The target is a DUF59 domain-containing protein from Halobacteria.

Target sequence: MSLLGGSEPEFDPVDAFTPDHLPEPGPFVREHDVLAGARHATVHEHVTDAFEEHDVYDATFGYNLARLSLDPRHPDAGFRYAEAADNGSDDVVLRVEFTPTTAFCPQAEPLAVGALRALRSTSEITHDAVELRIAERADNADQINERLATLSADGP

Starting binder sequence: GYTIEIEISEPEYDGEDYILIELYVYEDGEEIYYNAAALEADASDERIERSIYFLKKNAENELQ

Computed backbone of the complex, before any changes:
């Protein structure tokens, strides 16, 4: 019972910020101003709202990517955020690091591309720019991150 | 022009078997979109169909 037309996992409450469900900061964020506490929660709410607004689905688990941080089966997966100064200006770049659930994740690239496009399309994120990279947990992270860097440079 | 292909296979990765579902979209013979999902080897038919549904939804969202 409980599970709809196929299994849906139990999720933590949607309004909960839980430090136990945060991935470790990886190389894309850890040398910058890594957000914690209320700052993390505020940015995370805007990030997950963008994923809901733009229908960014995780096809492996069958739910919107916004729910990944609420899934207690994968407490080390999800998102970390840092703020970095844009070189030569007052601009602030939001750095988003996506940690997938496993090293073998064939959807990682299209999922990360979809996530980046959602984050760049929302008006809720007030930073001057947003960049997204996948964490080194993914076996093909270097290849994916090269593509994401190209998409960031080409805008929108 | 617009063709969707779905391939299902059972690859081994790092000593473990998976069900791999791949979705391709072609336009005039050129691949314009790819996505995939890797499921546990004993995934139910219902789980496979759900993954296919979301792969198609993601493709629609990216190609509109």
């Amino acid at each position: 019972m409980s599970l709809l037309g196929g299994s849906e996992p139990e999720f933590d409450p949607v309004d909960a910020f839980t430090p136990d469900h945060l991935p470790e900061p990886g190389p894309f964020v850890r040398e910058h101003d890594v957000l914690a506490g209320a700052r993390h929660a505020t940015v995370h709410e805007h990030v997950t709202d963008a994923f809901e607004e733009h229908d960014v689905y995780d096809a492996t688990f069958g739910y919107n990517l916004a729910r990944l941080s609420l899934d207690p089966r994968h407490p080390d997966a999800g998102f970390r955020y840092a703020e970095a100064a844009d070189n030569g200006s007052d601009d602030v770049v939001l750095r988003v690091e996506f940690t997938p659930t496993t090293a073998f994740c064939p959807q990682a690239e299209p999922l990360a591309v979809g996530a980046l496009r959602a984050l760049r399309s929302t008006s809720e994120i007030t930073h001057d720019a947003v960049e997204l990279r996948i964490a080194e947990r993914a076996d093909n992270a270097d290849q994916i991150n090269e593509r994401l860097a190209t998409l960031s440079a080409d805008g929108p | 022009g617009y063709t969707i292909e779905i391939e299902i296979s059972e690859p081994e990765y790092d000593g473990e078997d998976y069900i791999l579902i791949e979705l391709y979209v072609y336009e005039d013979g050129e691949e314009i979109y790819y996505n995939a999902a890797a499921l546990e080897a004993d995934a139910s038919d219902e789980r496979i169909e759900r993954s296919i549904y979301f792969l198609k939804k993601n493709a629609e969202n990216e190609l509109q």

All structures and binding effects described here are computed, not measured.

The first mutant is A36→R/L39→G, in the binder's third strand, where A36 rests on target P106 and L39 on target T60. It is predicted to hold the target less well than the starting design, which remains the incumbent. No reliable pose emerges, so the contacts cannot show whether the bulky arginine or the flexible glycine is responsible.

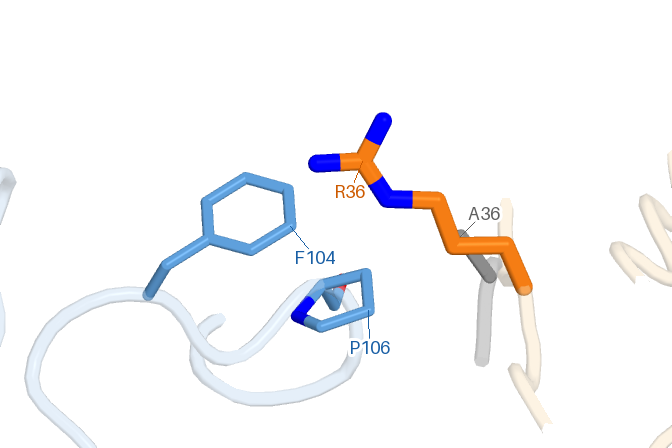
A36→R beside target F104 and P106, with the old side chain gray, the new one orange and target residues blue. The close-ups each come from a single predicted structure, whose polar contacts are dashed; the description keeps to bonds found in a majority of the models.

In A37→L/E46→Y/N61→R, the original alanine lies against target A59 and T60, the glutamate grazes target G5, and the asparagine hydrogen-bonds to the backbone of target D55. Predicted engagement is reduced relative to the incumbent. The mutant cannot be placed with confidence, and crowding by the larger leucine is only one possible cause.

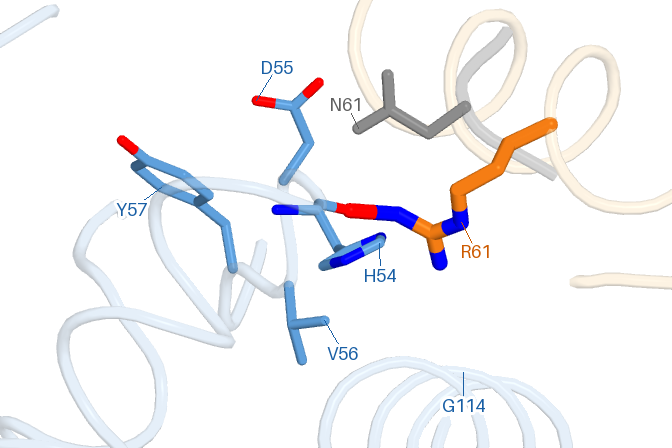
N61→R with target H54, D55, V56, Y57 and G114.

A38→E/E40→P/N61→W replaces the same asparagine, an alanine touching target F104 and P106, and a loop glutamate with no lasting partner. The combination produces tighter predicted binding and becomes the incumbent. Binder W61 lies against target H54, G114, R117 and A118, with hydrogen bonds to G114 and R117, while binder E38 makes a backbone hydrogen bond to target T60. The indole plausibly helps by burying a broad surface while still donating a hydrogen bond, but no single replacement can be credited.

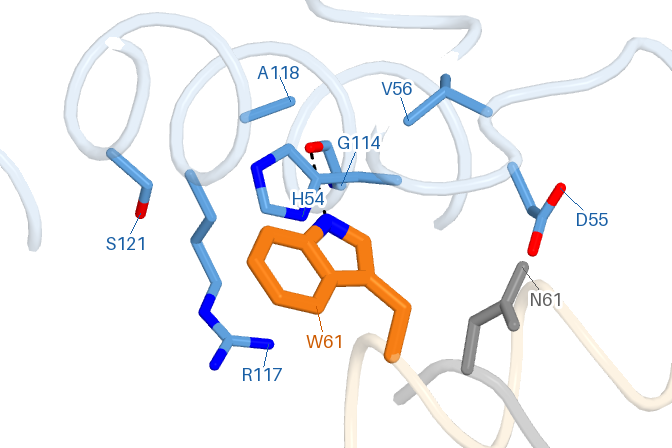
N61→W among target H54, D55, G114, R117 and A118.

Next, L39→K is examined, exchanging the leucine that covers target T60. Predicted binding is diminished, and the binder finds no dependable pose. A charge may be costly here if the approaching target deprives it of water.

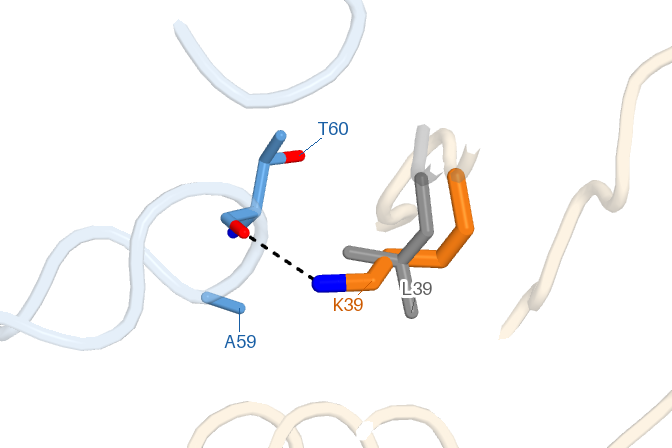
L39→K beside target A59 and T60.

E38→A/R47→Q/W61→E alters the glutamate and arginine that hydrogen-bond to target T60, together with the tryptophan lying against target G114 and R117. Computed binding suffers. In a shifted pose, binder A38 keeps the backbone hydrogen bond, which evidently needs no glutamate. Binder Q47 loses hold of the target, however, and binder E61 brings a negative charge close to target D55. Lost packing, a lost hydrogen bond and repulsion may all contribute.

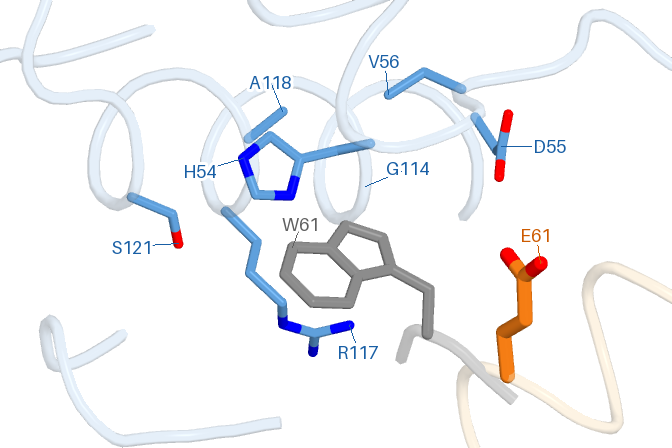
W61→E among target H54, D55, G114 and R117.

L39→W/R50→K changes the leucine on target T60 and an arginine bonded to the backbone of target G62. The binder bearing this pair is predicted to adhere far less well than the incumbent. Its placement is too uncertain to supply an explanation, though tryptophan may be too large for the site and lysine may reproduce arginine's hydrogen bonding poorly.

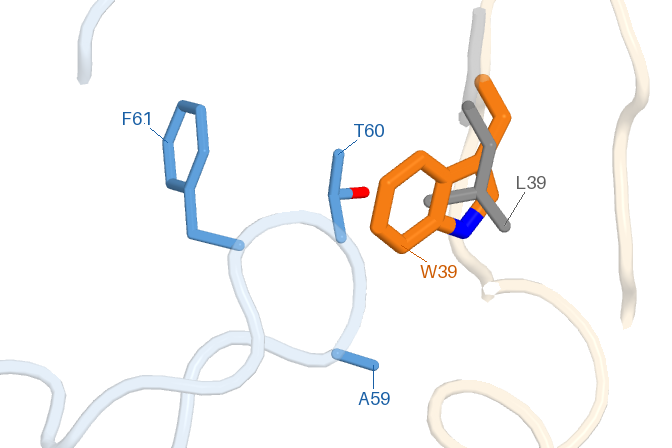
L39→W beside target A59, T60 and F61.

E62→M replaces a glutamate in the binder's helix that forms a salt bridge with target R147 and a backbone hydrogen bond to target R117. It gives tighter modelled binding than the incumbent and is carried forward. The methionine settles against target E109, P110, V113 and R147. The pose shifts as well, letting binder Y53 hydrogen-bond to target D55 and binder N35 to the backbone of target Q107. A pliable nonpolar chain probably suits the proline and valine surface better than a carboxylate does, especially with acidic target E109 nearby, and this appears to be worth the salt bridge.

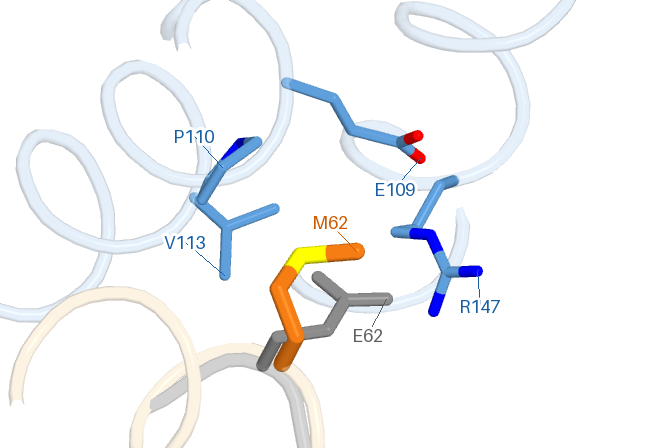
E62→M with target E109, P110, V113 and R147, the old binder superimposed on the new pose.

Y26→F removes a hydroxyl from a residue in the binder's second strand that has no regular contact with the target. Predicted binding is essentially unaffected, and the incumbent stands. The phenylalanine also stays clear of the target, which probably explains the indifference.

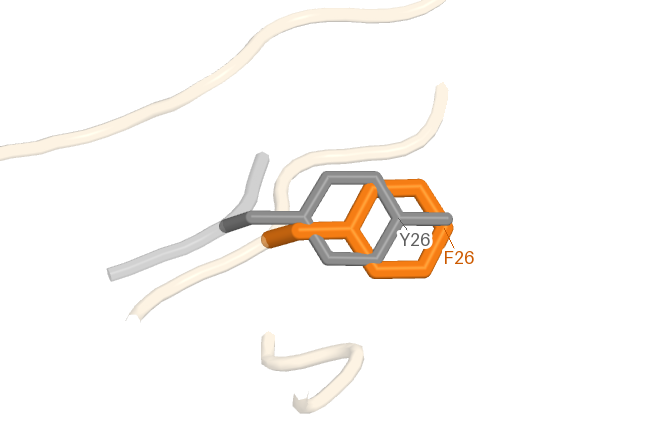
Y26→F, with no target residue near enough to draw.

I6→V shortens a side chain in the binder's first strand, likewise without a steady partner on the target. Expected binding stays about the same, and the replacement is not kept. The valine makes no lasting contact. Elsewhere, binder Q64 lets go of target R117, suggesting that this interaction matters little.

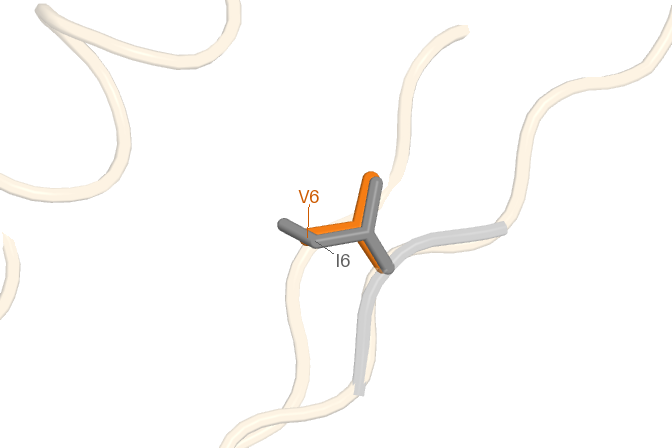
I6→V, with no target residue within drawing range.

R47→V/R50→A/F54→A changes one face of the binder's helix. The arginines bond to the target backbone at T60 and G62, respectively, and the phenylalanine covers target Y57 and A59. This mutant is predicted to grip the target far less well than the incumbent. Binder V47 touches target L4 instead, binder A50 has no steady partner, and binder A54 retains only target A59. The short side chains probably leave the target loop without much of its hydrogen bonding and cover, although their individual shares are unknown.

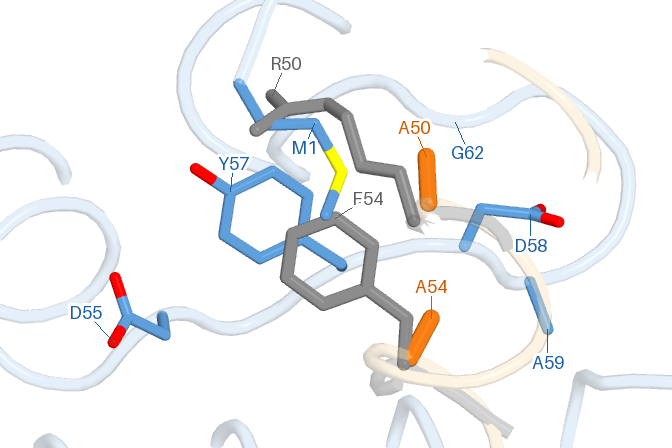
F54→A and R50→A with target D55, Y57, D58, A59 and G62.

L39→A/N58→F trims the leucine on target T60 and enlarges a helix residue that touches target P110. Predicted engagement improves, and the mutant becomes the incumbent. Binder F58 fits among target A59, Q107, P110 and L111, plausibly filling a space that asparagine leaves partly empty, though the two replacements are not tested apart. Binder A39 no longer reaches the target, so the leucine's contact is dispensable in this setting. The earlier loss with lysine may therefore reflect what was introduced more than what was removed.

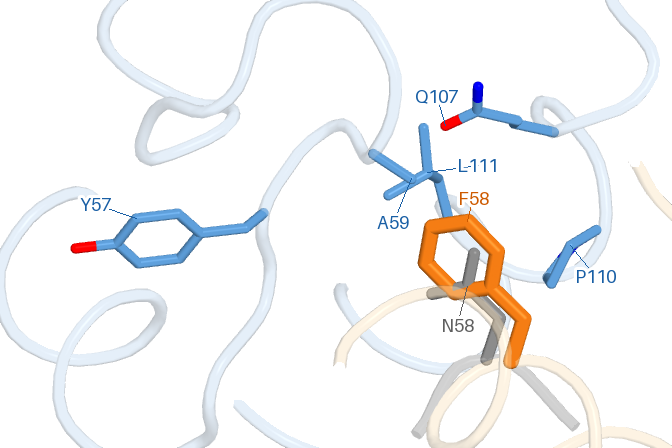
N58→F among target Y57, A59, Q107, P110 and L111.

M62→Y puts an aromatic ring in place of the methionine resting on target E109, P110 and V113. Compared with the incumbent, it produces far looser predicted binding. The tyrosine touches target E109 and makes a backbone hydrogen bond to target R147, but gives up the proline and valine. Neighboring binder W61 also loses its contact with target P110 and its backbone bond to target R117. The patch seems to need a flexible nonpolar chain, whose fit a rigid ring cannot copy.

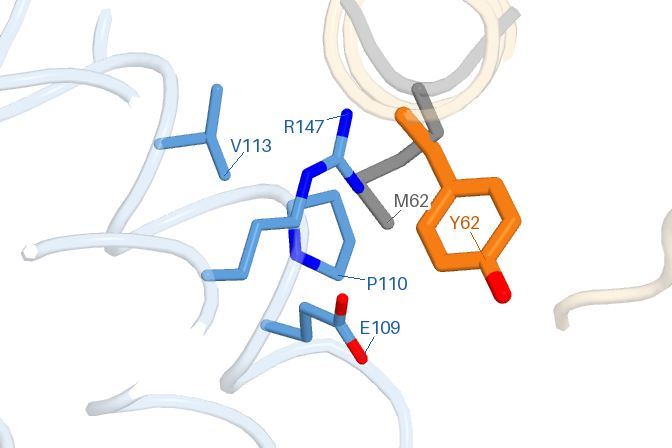
M62→Y with target E109, P110, V113 and R147.

Here P40→V/L55→Y is examined. The proline, in a binder loop, lies against target L4 and G6, and the leucine, in the helix, against target A59. Modelled binding is greatly diminished, with no trustworthy pose from which to read a cause. Tyrosine might overfill the space beside target A59, or the loop might loosen without proline.

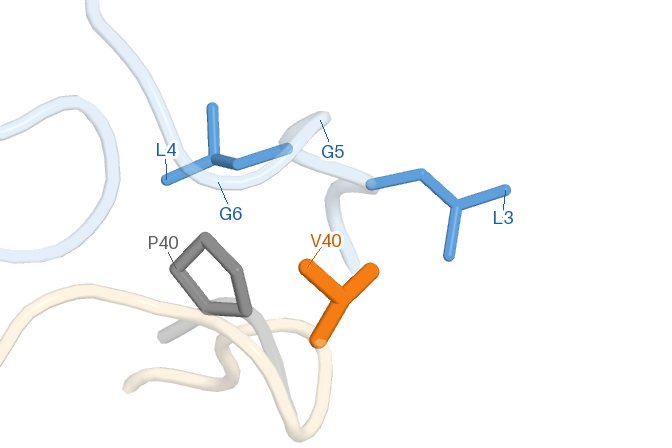
P40→V near target L3, L4, G5 and G6, the mutant superimposed on the earlier design's pose.

E16→D/Y53→L shortens a loop glutamate that makes no steady contact and replaces the tyrosine that leans on target D55 and hydrogen-bonds to it. Binding suffers in the prediction. Neither new residue engages the target, and binder F54 loses touch with target D55, although binder K57 now meets it. Loss of the phenolic hydrogen bond is the likelier cause, but it is not isolated.

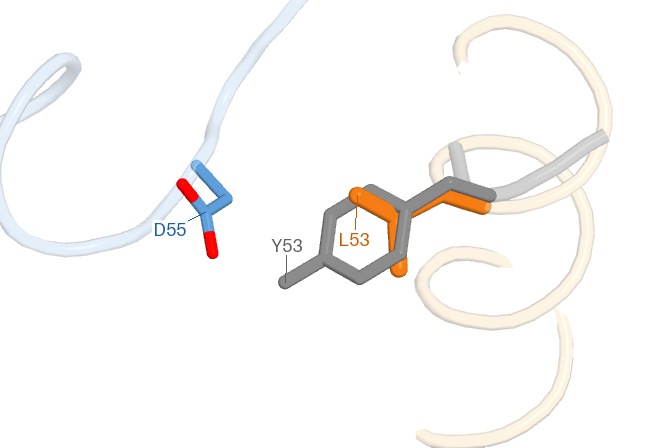
Y53→L beside target D55.

E16→D/S51→T/L55→E combines the same loop replacement with two around target A59, whose backbone is hydrogen-bonded by binder S51 and which touches binder L55. The resulting binder is expected to stick far less well than the incumbent. The threonine only brushes target A59, the two acidic residues have no stable partners, and binder A37 also parts from target A59. A branched side chain and a charge may both be hard to accommodate around this closely enclosed alanine.

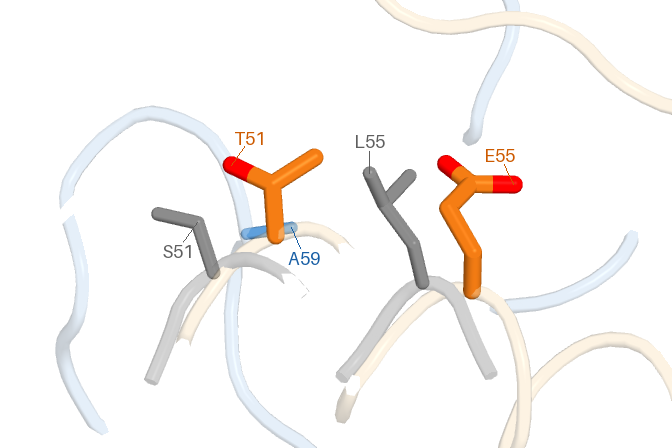
S51→T and L55→E around target A59.

E38→K/Y53→Q reverses the charge of the strand residue that makes a backbone hydrogen bond to target T60, and replaces the tyrosine paired with target D55. Computed engagement is sharply reduced relative to the incumbent. The pose is unresolved, so contacts do not explain the loss. Both mutants lacking binder Y53 fare poorly, which is consistent with a useful role for it, but each carries another replacement.

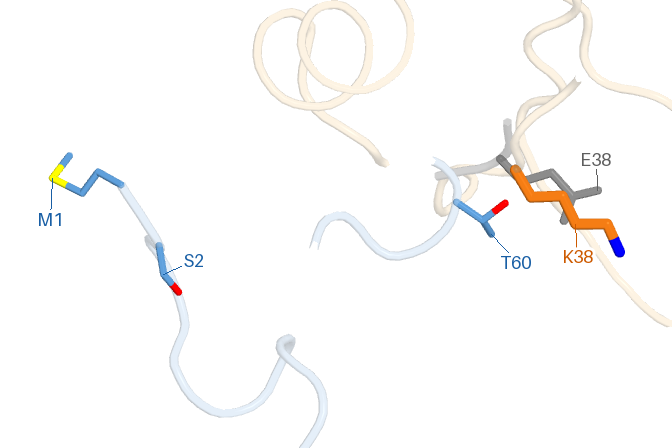
E38→K with target M1, S2 and T60.

F58→Q exchanges the ring lodged among target A59, Q107, P110 and L111 for an amide. It yields tighter predicted binding and becomes the incumbent. The glutamine still lies against target Q107, P110 and L111, and adds hydrogen bonds to target Q107 and the backbone of target Y57. This partly polar recess seems to reward both reach and hydrogen bonding: glutamine extends farther than asparagine and satisfies polar groups that phenylalanine can only cover.

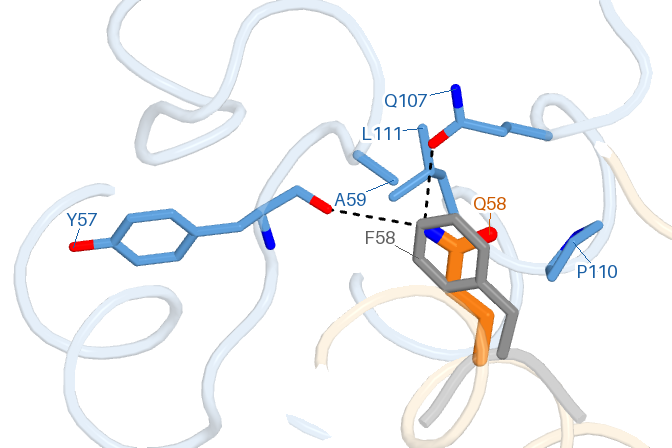
F58→Q among target Y57, A59, Q107, P110 and L111.

T3→R/E10→L/P11→V alters the binder's first strand and the loop after it, at positions with no persistent target contact. Predicted binding is about unchanged, and the incumbent is retained. The new side chains also stay off the target, presumably the reason such different chemistry is tolerated.

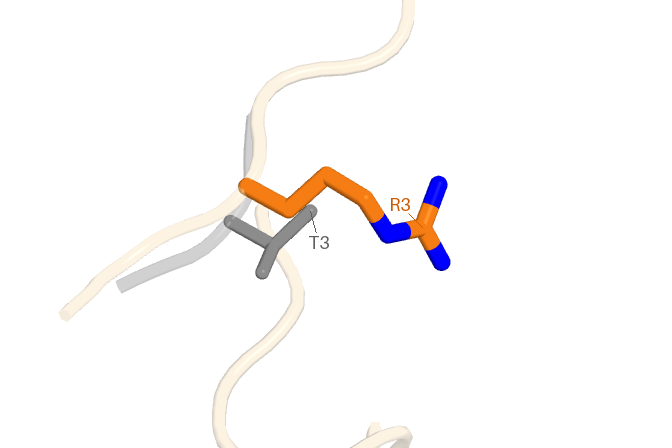
T3→R, with no target residue close enough to show.

The best design overall carries A38→E/L39→A/E40→P/N58→Q/N61→W/E62→M. It is predicted to bind far better than the starting design, and its interface is modelled with confidence.

Final binder sequence: GYTIEIEISEPEYDGEDYILIELYVYEDGEEIYYNAAEAPADASDERIERSIYFLKKQAEWMLQ

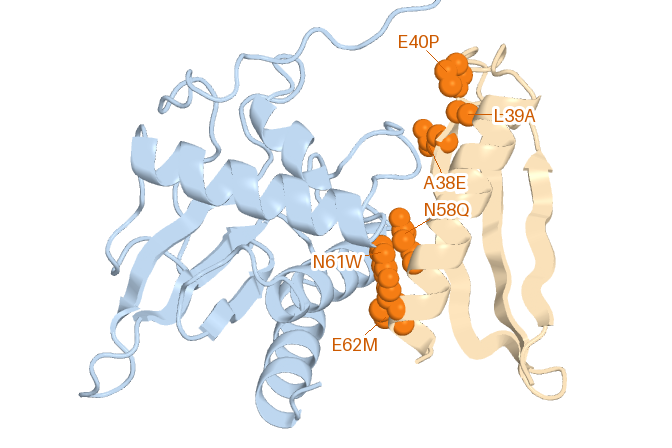
The whole final complex, with the target pale blue, the binder pale orange and the side chains that differ from the start as orange spheres.

The predictions favor a binder that holds both the target loop from D55 to G62 and the adjoining helical surface from Q107 to R117. On the helical surface, the clearest preferences come from single replacements. Binder position 58 is best served by glutamine, which both packs and hydrogen-bonds near target Q107, and position 62 by methionine, flexible and nonpolar over target P110 and V113. Tryptophan at binder position 61, beside target G114 and R117, is also favored, though the evidence comes only from combined replacements.

Along the target loop, the favored design directs hydrogen bonds from binder R47, R50 and S51 to the target backbone, and from binder Y53 to target D55, while binder E38 adds a backbone hydrogen bond to target T60. It surrounds target A59 with the small binder A37, the aromatic F54 and the aliphatic L55, and leaves a small, uncharged residue at binder position 39. Most of these roles are likewise inferred from grouped replacements.

The predictions argue against lysine at binder position 39, and against tyrosine or glutamate in place of methionine at 62. Less directly, they discourage shortening the helix side chains that hold the target loop, adding bulk or charge around target A59, and placing an acid beside target D55. The mutants confined to positions away from the interface bring no predicted gain.